# Reading a nanobody's interface with a bacterial cupin

The target is a bacterial cupin type-2 domain-containing protein. The site combines beta strands, their adjoining loops and part of a helix near the N-terminus.

Target sequence: MDYSTVKNDWQNRGFSCGIWTDSPGQVWADYVHDTDELIILLEGDIELSFQGKTFRPQVGEEVLIPAKESHTVRNVGNTTSRWYYGYKRG

Starting nanobody (VHH): QVQLVESGGGMVQPGGSLRLSCAASGFTSSIIGMSWVRRAPGKGPEWVSTIRIKTGTTSYADSVKGRFTISRDNAKNTLYLQMNSLKPEDTALYYCTAQVPYYDGGDLIIYPYWGQGTQVTVSS

The predicted pose of the binder on its target:
Amino acid sequence: MDYSTVKNDWQNRGFSCGIWTDSPGQVWADYVHDTDELIILLEGDIELSFQGKTFRPQVGEEVLIPAKESHTVRNVGNTTSRWYYGYKRG
Amino acid sequence: QVQLVESGGGMVQPGGSLRLSCAASGFTSSIIGMSWVRRAPGKGPEWVSTIRIKTGTTSYADSVKGRFTISRDNAKNTLYLQMNSLKPEDTALYYCTAQVPYYDGGDLIIYPYWGQGTQVTVSS
């Protein structure tokens, strides 16, 4: 998944675009933010939990986390996980 | 340069307590959050606890809830893990981690830093 392609797509939809990297075992539990968030998994294996649901996105799969939703991201692989993340601007 | 240095590990009997420390230095930007992650012999990494620096919000793995307490001294940039009611299954190398933002090319990148670890051994 090419960074400039994703960045352009998200920018056209009003989202920022950055890269998040976690070491094996990292968990961000009960994280909350005021804006919608987009995530695309690039590398590794993560588990996302929100709205009472738990899922494992495939590499390249875009996931929307709605504003103000409590969510947990867990690196469940044995390697570094990397994903694009973006927040709705304005 | 950027350093995370853990200390406070050692040998303790089951039911005992230890307090781990992690001194953070060399960071030029604000730390978003700090975590403890442990690696038992022959096993992969297991997340233990996280503290969000801005809010002070804490979270814990189910296996340590009620026994471990994460805290931070903001003035000293030092992370702590108070470990009570220790069990043999808590034996592991304990790593301190920090997620730090930096700006590269126009976007924010969040990157983890790790310390070298401090050994905790719980044996009768």
């Amino acid at each position: 998944m090419d960074y400039s392609t994703v960045k352009n797509d998200w920018q056209n939809r009003g989202f920022s675009c950055g890269i998040w990297t976690d070491s094996p075992g990292q968990v961000w539990a009960d994280y909350v933010h005021d804006t919608d968030e987009l995530i695309i998994l690039l590398e590794g294996d993560i588990e996302l939990s929100f709205q009472g649901k738990t899922f494992r996105p495939q590499v390249g799969e875009e996931v929307l986390i709605p504003a103000k939703e409590s969510h947990t991201v867990r690196n469940v692989g044995n390697t570094t996980s990397r994903w694009y993340y973006g927040y709705k601007r304005g | 340069q950027v350093q995370l240095v853990e200390s406070g590990g050692g040998m303790v009997q089951p039911g005992g307590s230890l307090r781990l420390s992690c001194a953070a230095s060399g960071f030029t930007s604000s730390i978003i959050g700090m975590s403890w992650v442990r690696r038992a012999p022959g096993k992969g990494p297991e997340w233990v606890s996280t503290i969000r620096i801005k809010t002070g919000t804490t979270s814990y793995a189910d296996s340590v809830k009620g026994r471990f307490t994460i805290s931070r001294d903001n003035a000293k940039n030092t992370l702590y893990l108070q470990m009570n009611s220790l069990k043999p299954e808590d034996t592991a190398l304990y790593y301190c981690t920090a997620q730090v933002p930096y700006y590269d090319g126009g976007d924010l990148i969040i990157y983890p830093y790790w310390g070298q670890g401090t050994q905790v051994t719980v044996s009768s």

All structures and binding changes here are computed, not measured. Numbering runs sequentially along each chain and follows no antibody scheme. Each mutant is built from and compared with the incumbent, the best design so far, and residues belong to the nanobody unless assigned to the target.

## CDR1 and the flank of CDR2

Mutant 1 makes the swap I32W in CDR1, where the isoleucine has no consistent contact with the target. It scores below the starting design, which stays. The complex cannot be modelled reliably, so the cause is uncertain, though tryptophan may be too bulky here.

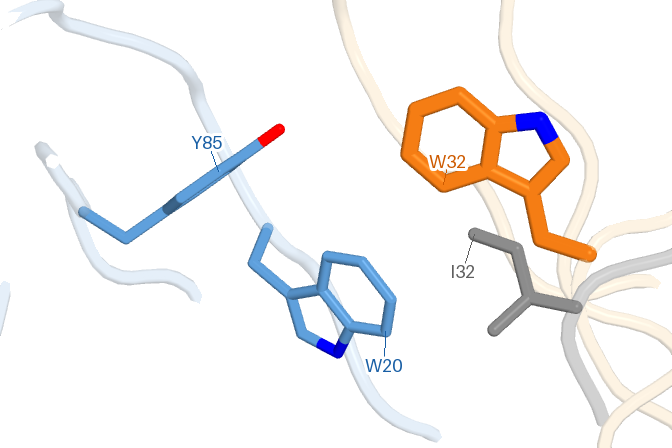
I32W near target W20 and Y85, with the old side chain gray, the new one orange and target residues blue. Dashes in these pictures mark polar contacts in a single prediction; the discussion ignores those that don't recur across predictions.

Mutant 2, S59R, replaces a CDR2 serine that only grazes target A29. The swap is predicted to be beneficial and is carried forward. Arginine lies against target A29 and D30, while framework W114 loses its hydrogen bond to target S23. A longer reach and a positive charge near an aspartate plausibly account for the gain.

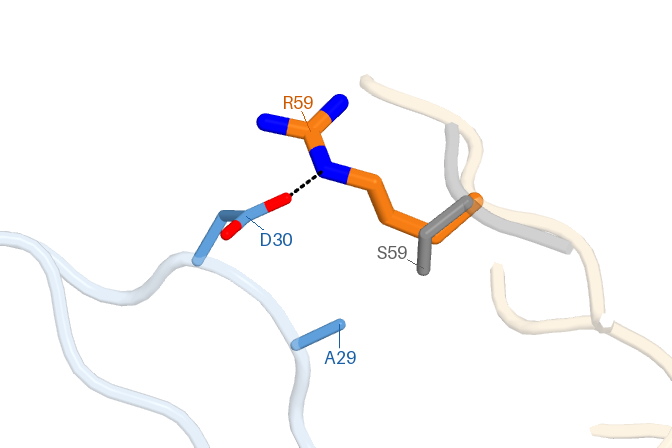
S59R beside target A29 and D30.

## CDR3 and the target's strands

Mutant 3 is I109L, at a CDR3 isoleucine resting on target I19. It is predicted to be neutral, and the incumbent keeps I109. Leucine meets the same partner, and I32 gains contact with target W20. Either isomer appears able to cover this hydrophobic spot.

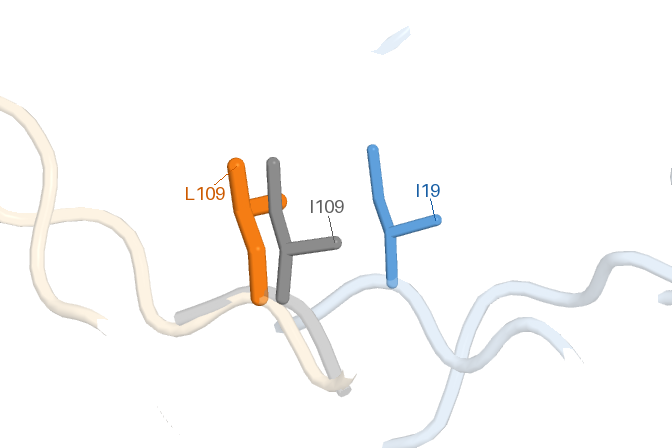
I109L beside target I19.

Mutant 4 introduces Q99K in CDR3. The glutamine hydrogen-bonds to target D22 and the backbone of target T21, and leans on target W28. This mutant scores far below the incumbent and has no dependable predicted placement. Lysine might seem a natural partner for aspartate, but an amide both donates and accepts hydrogen bonds, whereas lysine only donates. Its charge may also be costly to bury.

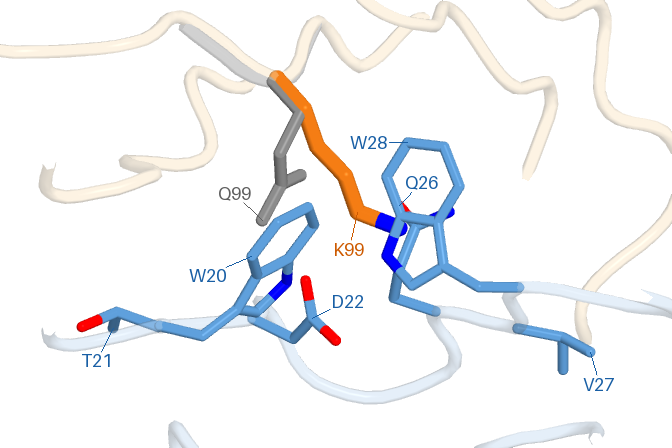
Q99K, superimposed on the earlier design's pose, among target W20, T21, D22, Q26, V27 and W28.

Mutant 5 combines S35N in CDR1 with L108D in CDR3. S35 hydrogen-bonds to target Q26, and L108 pairs backbone to backbone with target I19. Together the swaps are predicted to weaken binding greatly, and both are dropped. No convincing complex emerges. Asparagine could upset a short polar contact, or aspartate could disfavor strand pairing, but their effects cannot be separated.

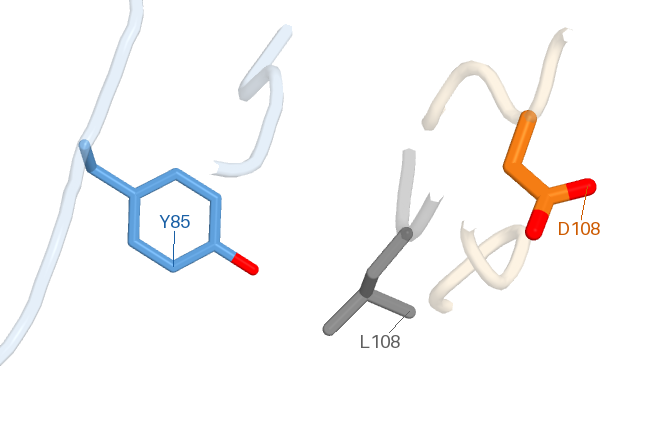
L108D, overlaid on the earlier design's pose, near target Y85.

## The CDR2 face

Mutant 6, T50V, alters a CDR2 threonine that sits against target W28. It is inferior by the score, so T50 stays. Valine still touches that tryptophan, and W114 regains its hydrogen bond to target S23, so the contacts do not explain the loss. Since the two side chains have nearly the same shape, the hydroxyl may matter.

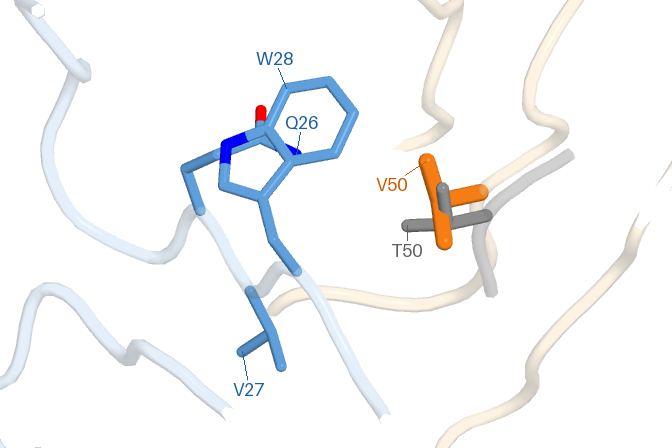
T50V with target Q26, V27 and W28.

Mutant 7 pairs R59E with L108Q. R59 contacts target A29 and D30, while L108 makes its backbone hydrogen bond to target I19. The pair is predicted to be strongly deleterious and is set aside. The binding arrangement becomes uncertain. Repulsion between glutamate and target D30 is plausible, although losing the leucine could also contribute.

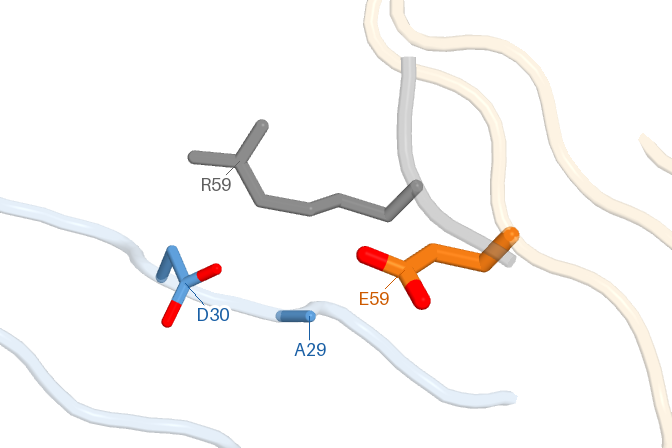
R59E near target A29 and D30.

## The base of CDR3

Mutant 8 carries P112N, replacing a proline nestled against target T21, D22 and S23. It scores far below the incumbent, and its contacts cannot be assigned with confidence. Proline's ring restricts the backbone, so asparagine may loosen a conformation that holds CDR3 against the target.

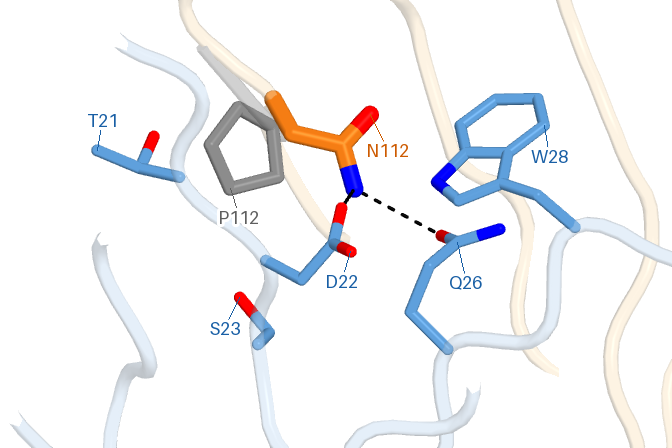
P112N with target T21, D22, S23, Q26 and W28.

Mutant 9, P112R, changes the same proline along target T21 to S23. It is predicted to weaken binding sharply, and P112 remains. Again there is no trustworthy placement, despite the prospect of a salt bridge to target D22. Both results suggest that compactness and rigidity count for more here than added polar groups.

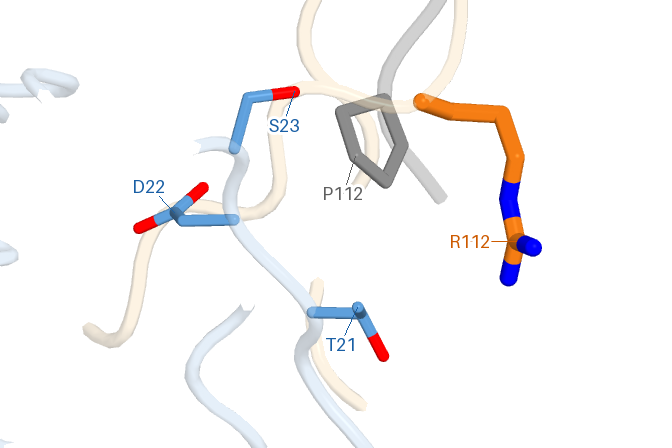
P112R, placed on the earlier design's pose, beside target T21, D22 and S23.

## Opposite the target's A29–D30 loop

Mutant 10 makes the swap R59I, at the arginine lying across target A29 and D30. It is far inferior by the score and is not kept. With no reliable complex to inspect, one can only infer that a branched hydrocarbon is a poor neighbor for the loop's aspartate and polar backbone.

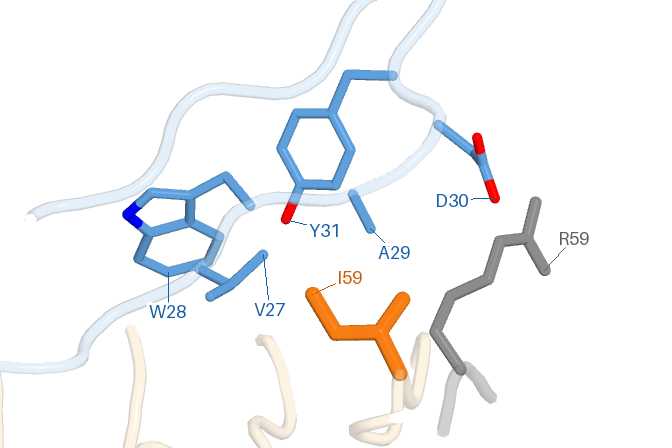
R59I with target V27, W28, A29, D30 and Y31.

Mutant 11, R59F, puts an aromatic ring in place of that arginine beside target A29 and D30. The swap is predicted to be highly deleterious, so R59 stays. Its contacts are likewise unresolved. Size alone apparently cannot stand in for arginine, perhaps because a nonpolar ring displaces water without replacing its hydrogen bonds.

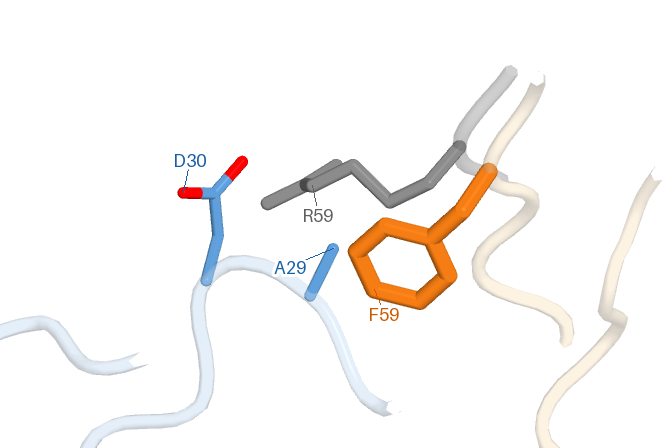
R59F near target A29 and D30.

## CDR3 between the target's helix and sheet

Mutant 12 combines D107I and I110A. D107 touches and hydrogen-bonds to target Y3 and forms a salt bridge with target K7. I110 makes backbone hydrogen bonds with target I19 and T21 and rests against target W20 and Y85. The mutant scores far above the incumbent and replaces it.

I107 now contacts target Y3 and I19. A110 keeps the backbone bonds and the contact with target W20, but no longer reaches target Y85. Elsewhere, I32 meets target W20, framework W47 gains a backbone bond with target G25, and W114 bonds to target S23. Q99 loses its bond to target D22, and I109 its contact with target I19.

Covering a hydrophobic patch may be worth more than a salt bridge that competes with water, and alanine may let the strands settle together. Neither swap is tested alone, so the credit belongs to the pair.

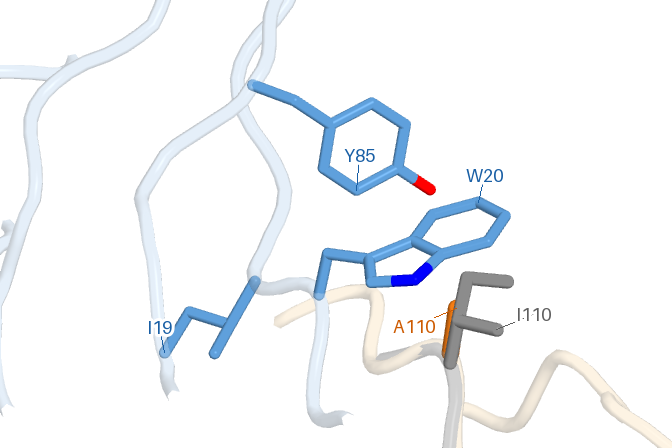
I110A with target I19, W20 and Y85.

## CDR1 and CDR2 around the site

Mutant 13, R59S, restores the starting serine. In the incumbent, R59 lies against target A29 and D30 and hydrogen-bonds to both backbones. The reversal is predicted to be neutral, and R59 is retained. Serine only brushes target A29, and P112 loses contact with target D22. Arginine's earlier advantage seems to depend on context, perhaps mattering less with the altered CDR3.

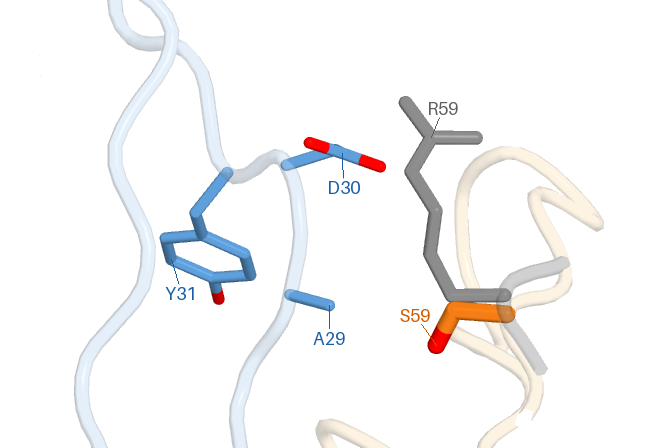
R59S near target A29, D30 and Y31.

Mutant 14 repeats I32W, now that the isoleucine touches target W20. It scores below the incumbent, leaving I32 in place. Tryptophan contacts the same residue, so no lost partner explains the result. Its showing in both backgrounds suggests that the smaller side chain fits more comfortably.

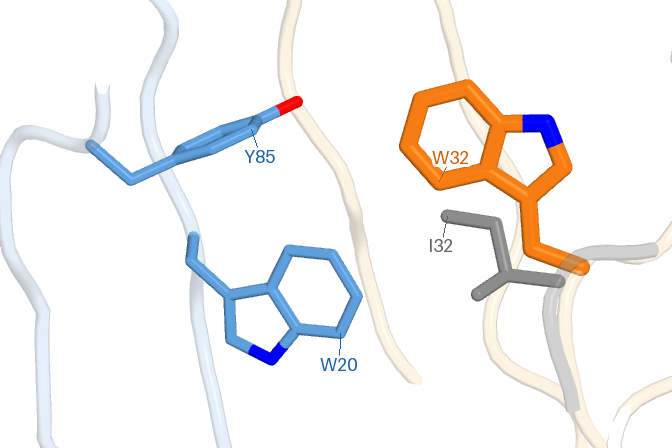
I32W with target W20 and Y85.

Mutant 15 is R59D, replacing the arginine that contacts and hydrogen-bonds to target A29 and D30. It is predicted to weaken binding greatly and is discarded. No clear binding arrangement is found. Because serine is tolerated in this background, the likely problem is the added negative charge near target D30, rather than the missing arginine.

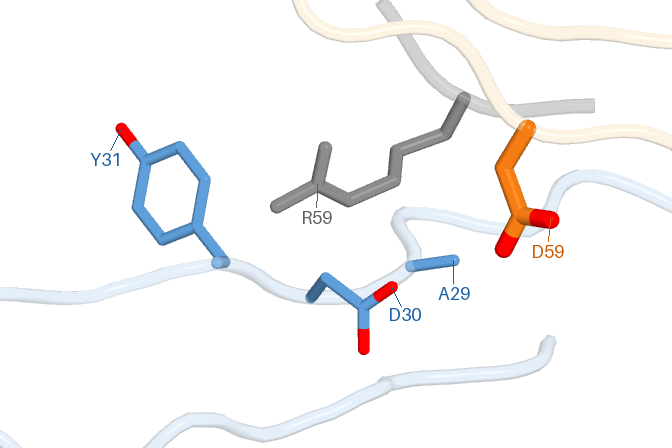
R59D beside target A29, D30 and Y31.

Mutant 16 introduces R52Y, at a CDR2 arginine lying against target W28 and Y31. The swap is predicted to strengthen binding, and this mutant becomes the incumbent. Tyrosine keeps both contacts and hydrogen-bonds to the backbone of target A29. R59 gives up its own bond to that residue, and P112 loses contact with target D22. Tyrosine probably suits this spot by offering a ring to aromatic neighbors and a hydroxyl to the backbone.

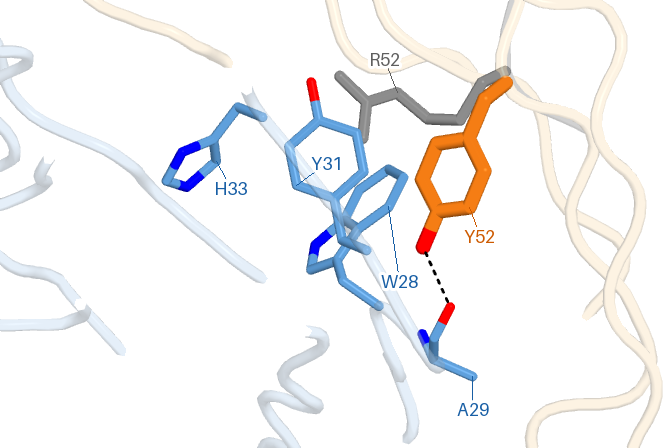
R52Y among target W28, A29, Y31 and H33.

## The target's aromatic patches

Mutant 17 joins Y52I with I107Y. Y52 contacts target W28 and Y31 and bonds to target A29, while I107 touches target Y3 and I19. The mutant is far inferior by the score, and neither swap is kept. I52 retains the aromatic contacts without the hydrogen bond, and Y107 touches only target Y3. I109 regains target I19, but W47 loses a hydrogen bond to the backbone of target V27 and its contact with target A29. Either swap could be responsible, since each position gives something up.

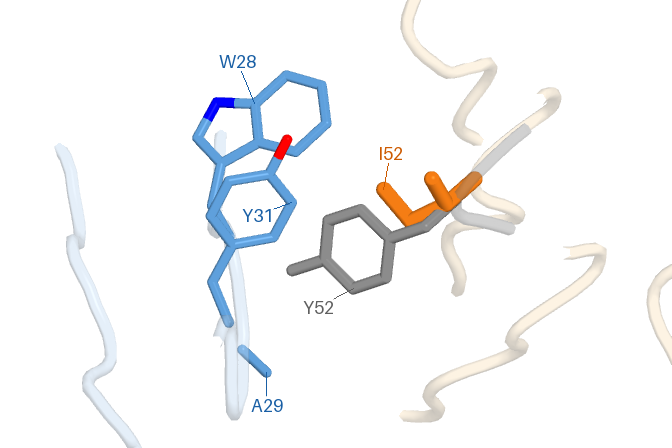
Y52I with target W28, A29 and Y31.

Mutant 18, L108F, changes the leucine whose backbone pairs with target I19. It is predicted to be strongly deleterious, so L108 stays. The nanobody can no longer be placed with confidence. A residue that binds through its backbone still needs room for its side chain, and a rigid ring may disturb the pairing.

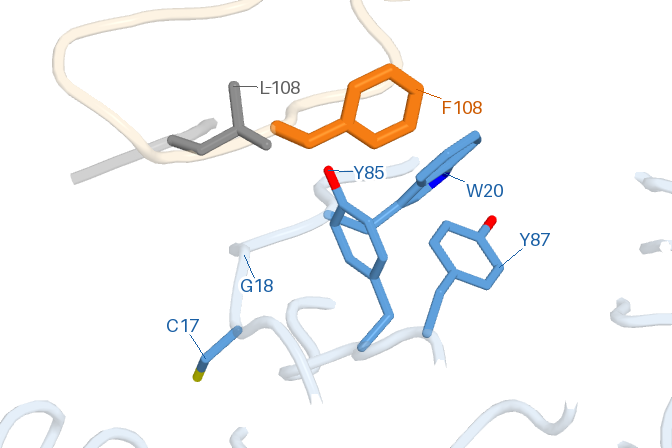
L108F near target C17, G18, W20, Y85 and Y87.

Mutant 19 makes the swap I107F, where isoleucine spans target Y3 and I19. It scores below the incumbent, which stands. Phenylalanine touches target Y3 but misses target I19, as tyrosine does. A compact, branched side chain seems better shaped to meet both.

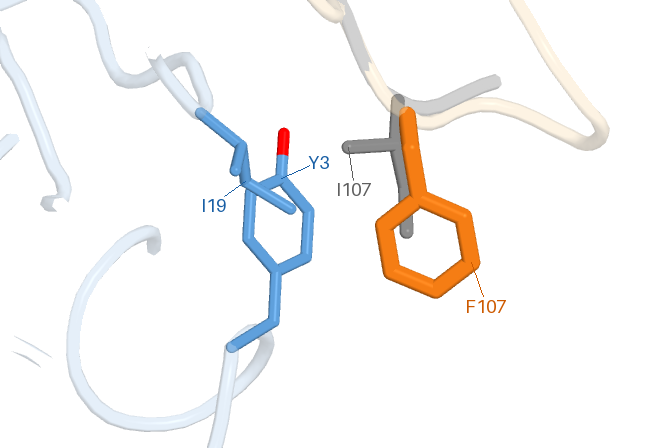
I107F beside target Y3 and I19.

## The interface as a whole

The best design is mutant 16, carrying R52Y, S59R, D107I and I110A. It scores far above the start, and its interface is predicted with confidence.

Final sequence: QVQLVESGGGMVQPGGSLRLSCAASGFTSSIIGMSWVRRAPGKGPEWVSTIYIKTGTTRYADSVKGRFTISRDNAKNTLYLQMNSLKPEDTALYYCTAQVPYYDGGILIAYPYWGQGTQVTVSS

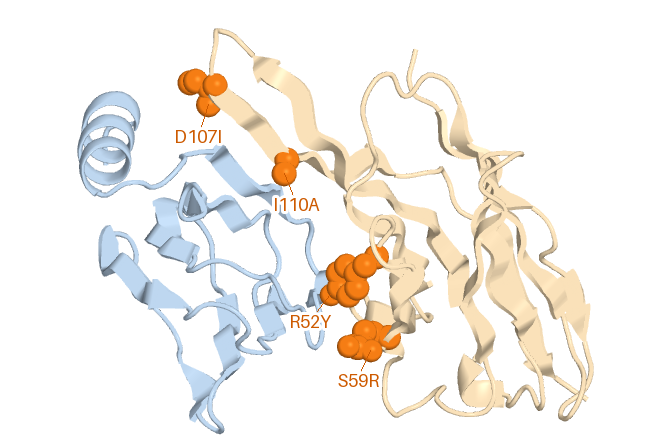
The whole final complex, with the target pale blue, the nanobody pale orange and side chains that differ from the start as orange spheres.

The predictions favor a CDR3 that pairs its backbone with target I19 and T21 through positions 108 and 110. They prefer leucine to phenylalanine at 108, and favor isoleucine at 107, spanning target Y3 and I19, together with a small alanine at 110. Position 109 accepts isoleucine or leucine, whereas the amide of Q99 and the rigid ring of P112 are best kept.

Around target W28, the favored side chains are threonine at 50 and tyrosine at 52, each combining packing with a hydroxyl. I32 meets target W20, while S35 and framework P45, W47 and W114 line the target from S23 to A29. Position 59 does well with arginine, or with serine once CDR3 carries both swaps.

The predictions argue against acidic or hydrophobic residues at 59, lysine at 99, valine at 50, and aromatic rings at 32, 107 and 108.